# Reshaping a nanobody against an RNA 2',3'-cyclic phosphodiesterase

The target was an RNA 2',3'-cyclic phosphodiesterase from Bacillota. Every structure and outcome here came from computation, with nothing measured in the lab.

Target sequence: MRAFIGMDFDKGLKDELNGIQKVLKINSKKGNWVPSSNFHITLKFLGDISEEQVDAIDRIIKSAVVNTSPLSITLDKLGYFNIRSNQYGVIWIGIKGEMMKLNAIYGIIEKEMKVIGFPKEKRKLTPHITLGRRVILDLPFSQLREQVDHELGKEFLLDNLTLMKSEEIMRKRVYTPIKSYKFNKILEKNHR

Starting nanobody, numbered sequentially along the chain: QVQLQESGGGLVQAGGSLRLSCAASGSSISDYNVGWYRQAPGKQRELVAAIYNDGSTNYANSVKGRFTISRDNAANTVYLQMNSLKPEDTAVYYCNVTDEPLFNDDYGYWGQGTQVTVSS

In silico complex, binder last:
Amino acid sequence: MRAFIGMDFDKGLKDELNGIQKVLKINSKKGNWVPSSNFHITLKFLGDISEEQVDAIDRIIKSAVVNTSPLSITLDKLGYFNIRSNQYGVIWIGIKGEMMKLNAIYGIIEKEMKVIGFPKEKRKLTPHITLGRRVILDLPFSQLREQVDHELGKEFLLDNLTLMKSEEIMRKRVYTPIKSYKFNKILEKNHR
Amino acid sequence: QVQLQESGGGLVQAGGSLRLSCAASGSSISDYNVGWYRQAPGKQRELVAAIYNDGSTNYANSVKGRFTISRDNAANTVYLQMNSLKPEDTAVYYCNVTDEPLFNDDYGYWGQGTQVTVSS
Repeated sequence: MRAFIGMDFDKGLKDELNGIQKVLKINSKKGNWVPSSNFHITLKFLGDISEEQVDAIDRIIKSAVVNTSPLSITLDKLGYFNIRSNQYGVIWIGIKGEMMKLNAIYGIIEKEMKVIGFPKEKRKLTPHITLGRRVILDLPFSQLREQVDHELGKEFLLDNLTLMKSEEIMRKRVYTPIKSYKFNKILEKNHR
Repeated sequence: QVQLQESGGGLVQAGGSLRLSCAASGSSISDYNVGWYRQAPGKQRELVAAIYNDGSTNYANSVKGRFTISRDNAANTVYLQMNSLKPEDTAVYYCNVTDEPLFNDDYGYWGQGTQVTVSS
């Protein structure tokens, strides 16, 4: 099965992202928009994995979350990956807040996944939430970013890692949680 | 839309070398992250080497030190130099290009592949 390790969101954050995505849609001639149910942050894409690998990955993620409390974050500014002519390859929104905790979890995942045969990513994590792909805007990106920036500032809690199954069903990308791993609230109490 | 064509596969003796090419058309390959993947019979497709748009590279442990990925922007081509080949390197080799920073190949473009066969 095809899978990735990521962070899933509650309804409140997904609704906020959907609101931001509507601003993008109204200002676009074309785009492939991520469904609200698919909003997430990817930490590591795994490709095709076997059942034996799922068992090893389960142990790795369980170990990674035991020492992590929930993360307080806010949405940060819009960004993109690649532009060709007038088409944006990926438009996303960033996050800020407790980035040291996020980078620590990411580091553990990369280290341990390398031990079981998944290549370690050498590049720094760019935490992002994809909103759309192959987007053609009606206005300059900087103006769109300014419009979105006025709507940011709300705090959200990221409290999980999730092993996510990725399938193409009837030409649509469908993400299904295989297992969700909650962060340890006991650590949060210890850091009043 | 980018189109990819792999070439340079073939039959080689163990310990030998091959150079694979991934020629791009329809777009500049320098704008993408490029990965070489392989799939042996009855096995899952695996990433073996990557070159990012900033020129940095990554390798699977099974090929590190033996394989080198490189890019020639003037030729719009990515190469995989494969040295010290082993029978376990026998596979169909594919190139993939993507805009994604984490090699999410679900949204990328694929070539048709080239067969590499390493005899003992």

The nanobody sat against an arginine-rich surface, led by CDR3. Its D99, E100, D105 and D106 formed salt bridges with target R84, R133, R2 and R173, while Y107 lay against R133 and R173. In CDR1, D31 and Y32 met the target's N82–R84 loop, and in CDR2, Y52 rested on target R123.

Each variant was compared with the reference, the best design up to that point.

## 1. L102→I, F103→P, Y107→F

Predicted affinity increased with these CDR3 substitutions. F107 gave up tyrosine's hydrogen bond to target Y175 but kept its ring against R133 and R173, suggesting that the hydroxyl was dispensable. I102 left target T42, and P103, like the phenylalanine, only grazed F45. Binder S56 gained a hydrogen bond to target R123. No single substitution could be credited, and all three entered the reference.

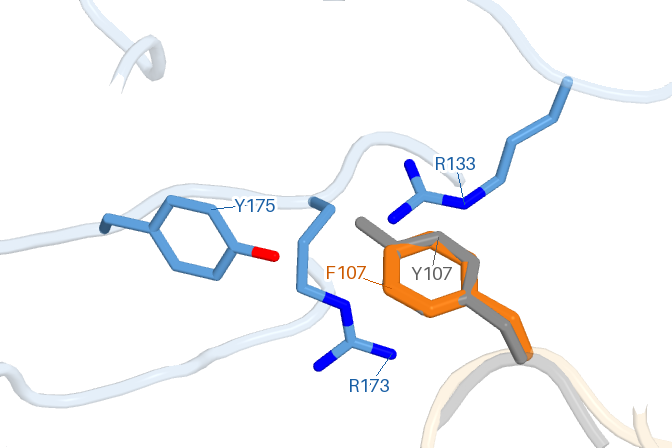
Y107→F beside target R133, R173 and Y175, with the old side chain gray, the new one orange and target residues blue. Each close-up shows one of several predicted models, with close polar atoms joined by dashes; only those that persist from model to model count as bonds in the text.

## 2. Y52→A, D106→S, F107→S

This variant was far less likely to bind, by the model, and could not be placed reliably. It removed the rings that lay against target R123, R133 and R173, along with the charge that paired with R2 and R173. Any of these losses could have mattered.

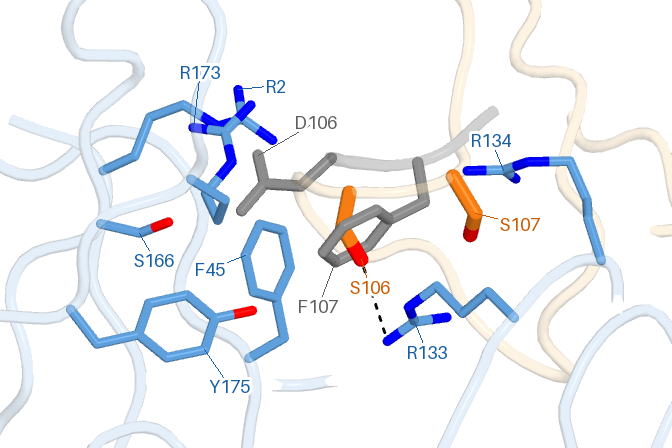
D106→S and F107→S near target R2, F45, R133 and R173.

## 3. Y32→T, Y52→H, F107→W

The result was a much poorer predicted binder. H52 and W107 kept their arginine contacts, and W107 added a hydrogen bond to target Y175. However, the short T32 lost tyrosine's hydrogen bond and close contact with target R84. Binder N53 and D54 also let go of target N82 and R123, suggesting a looser hold by CDR1 and CDR2.

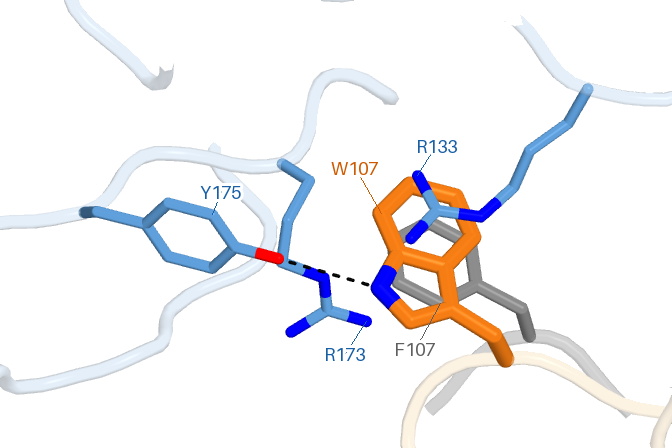
F107→W with target R133, R173 and Y175.

## 4. N33→L, D99→I, D106→G

These substitutions were predicted to be severely damaging, and left the binding mode uncertain. N33 had only brushed target N82, but D99 and D106 had paired with R84, R2 and R173. Removing both negative charges was the likelier cause.

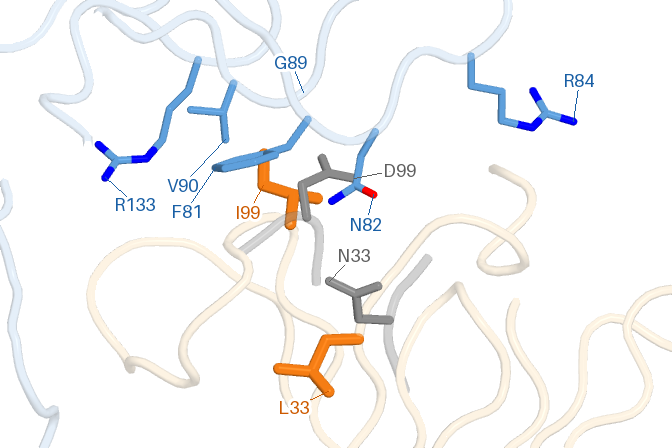
D99→I and N33→L near target N82, R84 and G89.

## 5. D99→G, I102→V, N104→T

Predicted affinity fell sharply, with no dependable structure for the complex. Glycine had no side chain to replace D99's bonds to target N82 and R84, and may also have loosened CDR3. I102 had only skimmed target E121, while N104 had rested on F45.

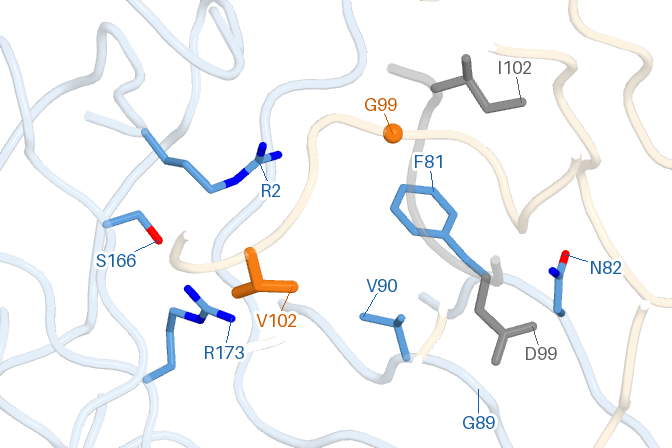
D99→G and I102→V, overlaid on the earlier design's pose, with target F81, N82 and G89.

## 6. Y52→N, N104→V, Y109→K

The combination was predicted to be strongly deleterious, and its placement was unclear. The replaced residues had lain against target R123, F45 and R134, respectively. Lysine may have been repelled by R134, although the lost ring at binder position 52 was also a plausible cause.

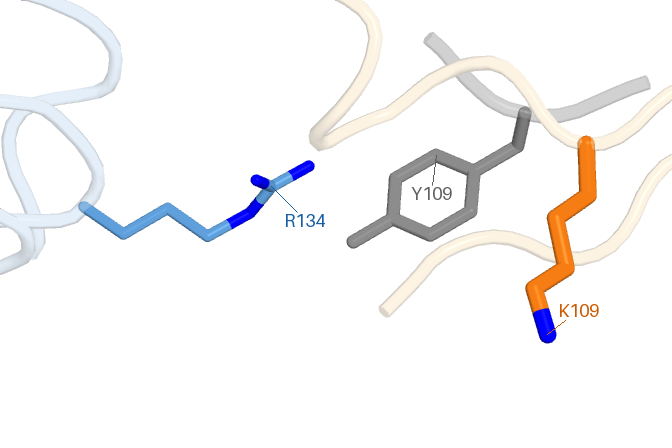
Y109→K, overlaid on the earlier design's pose, beside target R134.

## 7. I102→T, D106→E, F107→T

The model made binding much less likely and settled on no clear arrangement. E106 kept the charge but was longer than the aspartate that fitted among target R2, S166 and R173. T107 offered no flat face to R133 and R173, so both substitutions may have disturbed the same patch.

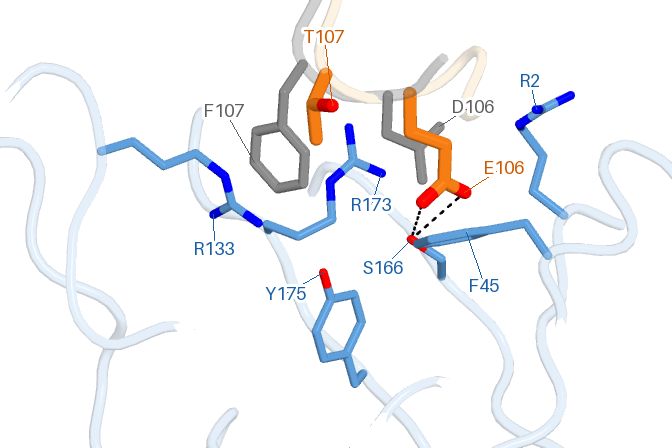
D106→E and F107→T among target R2, R133, S166 and R173.

## 8. D54→Q, P101→Y, Y109→W

Predicted affinity dropped steeply. Y101 kept proline's contact with target F81 and reached further, hydrogen bonding to T126 and the backbone of K124. Meanwhile, neutral Q54 lost the salt bridge to target R123, W109 lost the hydrogen bond to R134, and binder F107 slipped off R173. The new contacts apparently did not compensate.

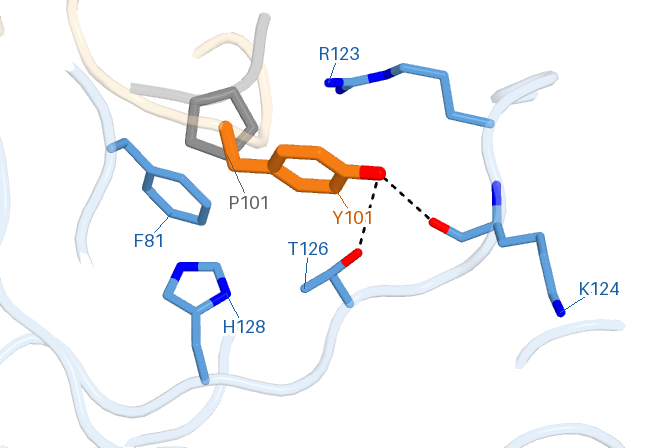
P101→Y with target F81, R123, K124, T126 and H128.

## 9. D31→Y, S56→I, D99→K

This was a far weaker predicted binder, with no trustworthy placement. K99 put a positive charge where aspartate had paired with target R84, a likely source of repulsion. Y31 removed another acid near R84, and I56 could not reproduce serine's hydrogen bond to target R123.

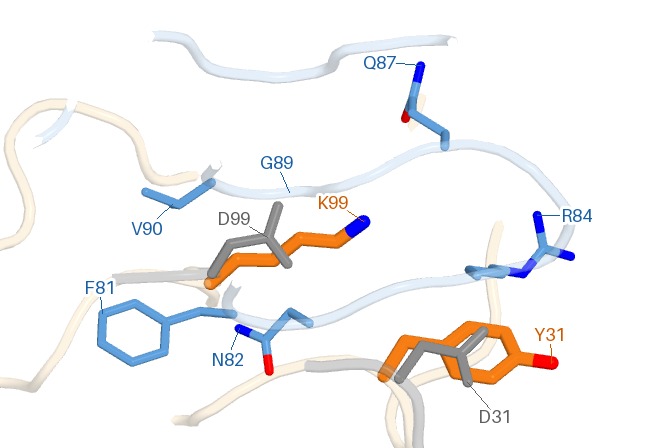
D99→K and D31→Y near target N82, R84 and G89.

## 10. N33→Y, Y52→H, D106→E

The model judged this set highly deleterious. E106 still reached target R2, F45 and S166 but lost the salt bridge to R173. H52 gained a hydrogen bond to target R123 as binder S56 lost its own, and Y33 made only glancing contact. These modest shifts did not fully explain so large a drop.

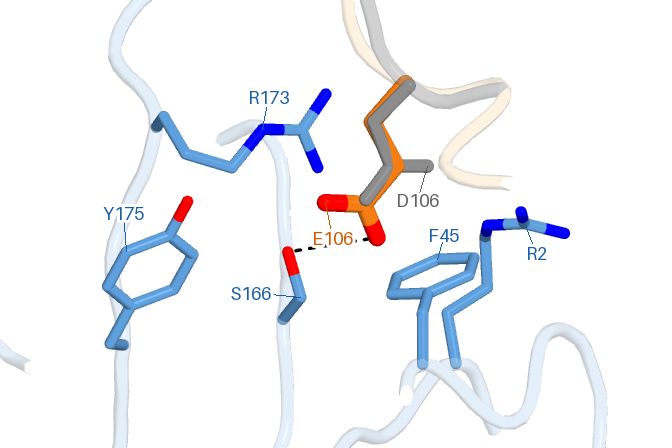
D106→E with target R2, F45, S166 and R173.

## 11. S30→G, S56→G, Y109→I

These substitutions were predicted to be advantageous, and the variant became the reference. G56 gave up the hydrogen bond to target R123, I109 no longer engaged R134, and position 30 stayed clear of the target. The contacts did not explain the gain, but neither lost interaction appeared essential.

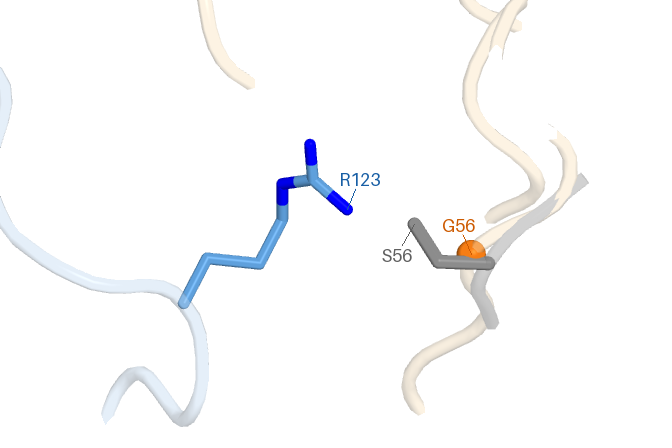
S56→G beside target R123.

## 12. G56→E, N104→W, D106→E

Binding became far less likely in the model. E56 added a salt bridge to target R123, and W104 spread from F45 onto R2 and G47. E106 kept its salt bridges but lost contact with target F45 and S166. The bulky tryptophan and longer acid may have spoiled a close fit.

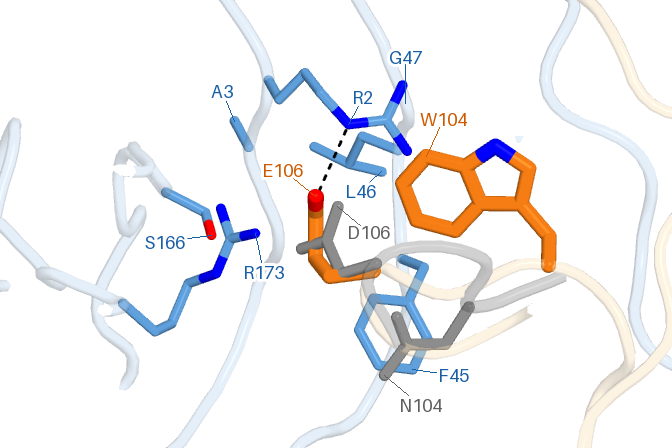
D106→E and N104→W around target R2, F45, G47, S166 and R173.

## 13. Y32→L, N53→D, D54→N

The variant was a much poorer predicted binder. L32 left target R84 for N82, D53 lost the hydrogen bond to N82, and neutral N54 lost the salt bridge to R123. Binder D31 and D99 also lost bonds to target N82 and R84. Shifting the acid by one position did not preserve its role.

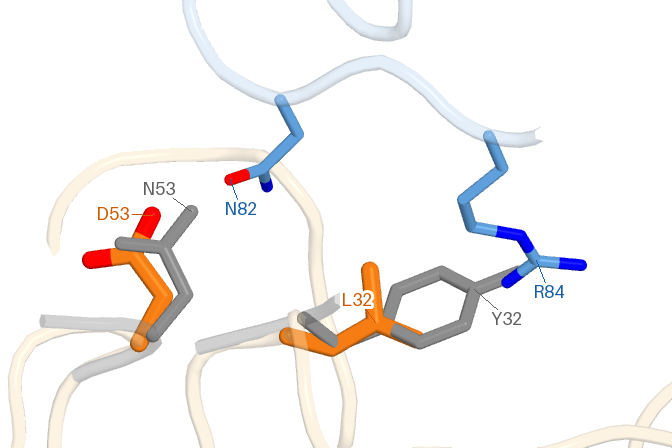
Y32→L and N53→D at target N82 and R84.

## 14. S27→A, Y52→N, F107→L

Predicted affinity decreased greatly. N52 hardly reached target R123, and binder D54 lost its salt bridge there too. L107 retained target R133 but not R173, while A27 shed only a faint contact with R84. Broad aromatic faces probably suited the flat arginine tips better than these smaller side chains did.

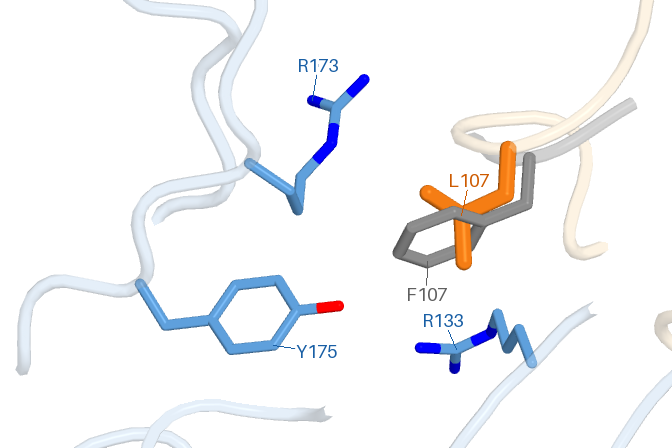
F107→L with target R133, R173 and Y175.

## 15. D99→Q, E100→F, P103→L

The changes were predicted to be very damaging, and the complex could not be modelled with confidence. Q99 and F100 removed the charges that had paired with target R84 and R133, a plausible explanation. P103 had scarcely met target F45, though it may have stiffened CDR3.

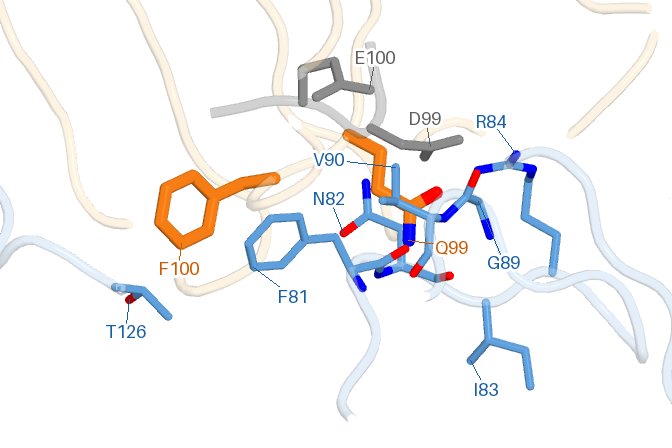
D99→Q and E100→F, overlaid on the earlier design's pose, near target F81, N82 and R84.

## 16. N33→Q, N104→L, F107→H

This variant was far less likely to bind, by the model. H107 stayed against the arginines and added hydrogen bonds to target R133 and Y175. However, L104 drew back from target F45, Q33 made no lasting contact, and binder D105 lost its salt bridge to target R2. Those losses may have outweighed the new bonds.

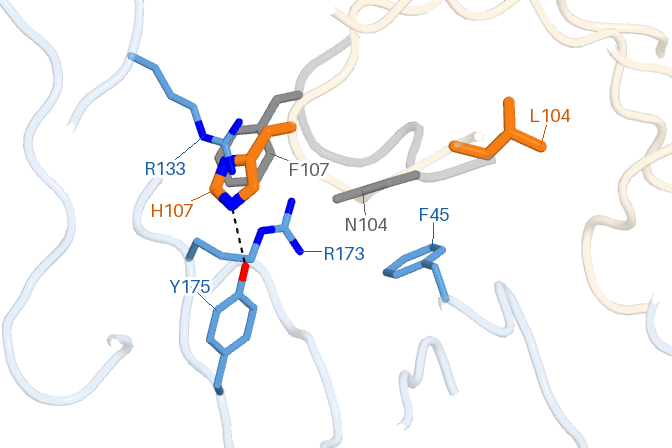
F107→H and N104→L with target F45, R133, R173 and Y175.

## 17. N53→Y, N104→S, F107→L

Predicted affinity plunged, and no reliable binding mode emerged. The substitutions replaced the amide bonded to target N82, shortened the side chain resting on F45, and removed the ring against R133 and R173. Their separate effects could not be untangled.

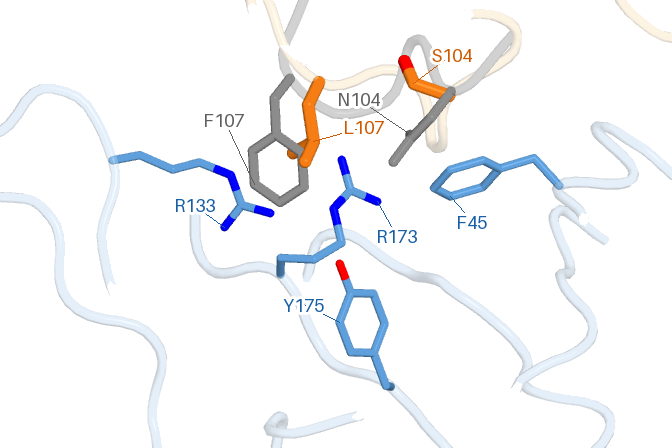
F107→L and N104→S near target F45, R133 and R173.

## What this target wants from a binder

Variant 11 was the best design, a far better predicted binder than the start, with a confidently modelled interface. It carried S30→G, S56→G, L102→I, F103→P, Y107→F and Y109→I.

Final sequence: QVQLQESGGGLVQAGGSLRLSCAASGSSIGDYNVGWYRQAPGKQRELVAAIYNDGGTNYANSVKGRFTISRDNAANTVYLQMNSLKPEDTAVYYCNVTDEPIPNDDFGIWGQGTQVTVSS

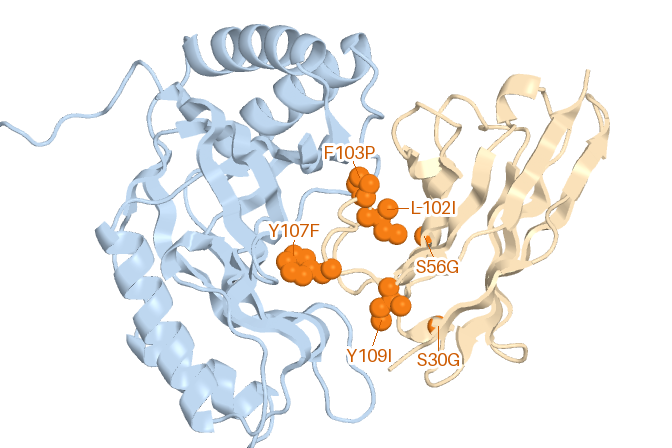
The final complex, with the target pale blue, the binder pale orange and side chains that differ from the start as orange spheres.

Because substitutions always came in threes, the lessons for individual positions are inferences. Above all, the predictions favor acids facing the target's arginines: binder D99 with R84, E100 with R133, D105 with R2, D106 with R2 and R173, and D54 with R123. Every variant that replaced D99 lost its reliable placement, and every one that replaced D106 fared far worse, even with glutamate.

They also favor aromatic rings against those arginines: binder Y32 on R84, Y52 on R123, and F107 on R133 and R173. Phenylalanine sufficed at 107, whereas variants with histidine or tryptophan did poorly there. Compact binder residues completed the fit, with N53 at target N82, P101 at F81 and N104 at F45. Binder positions 30, 56, 102, 103 and 109 left some room for change.

The predictions disfavor neutralizing or reversing the acids, shrinking the key rings, and adding bulk or hydrogen bonds at the expense of the existing arginine contacts.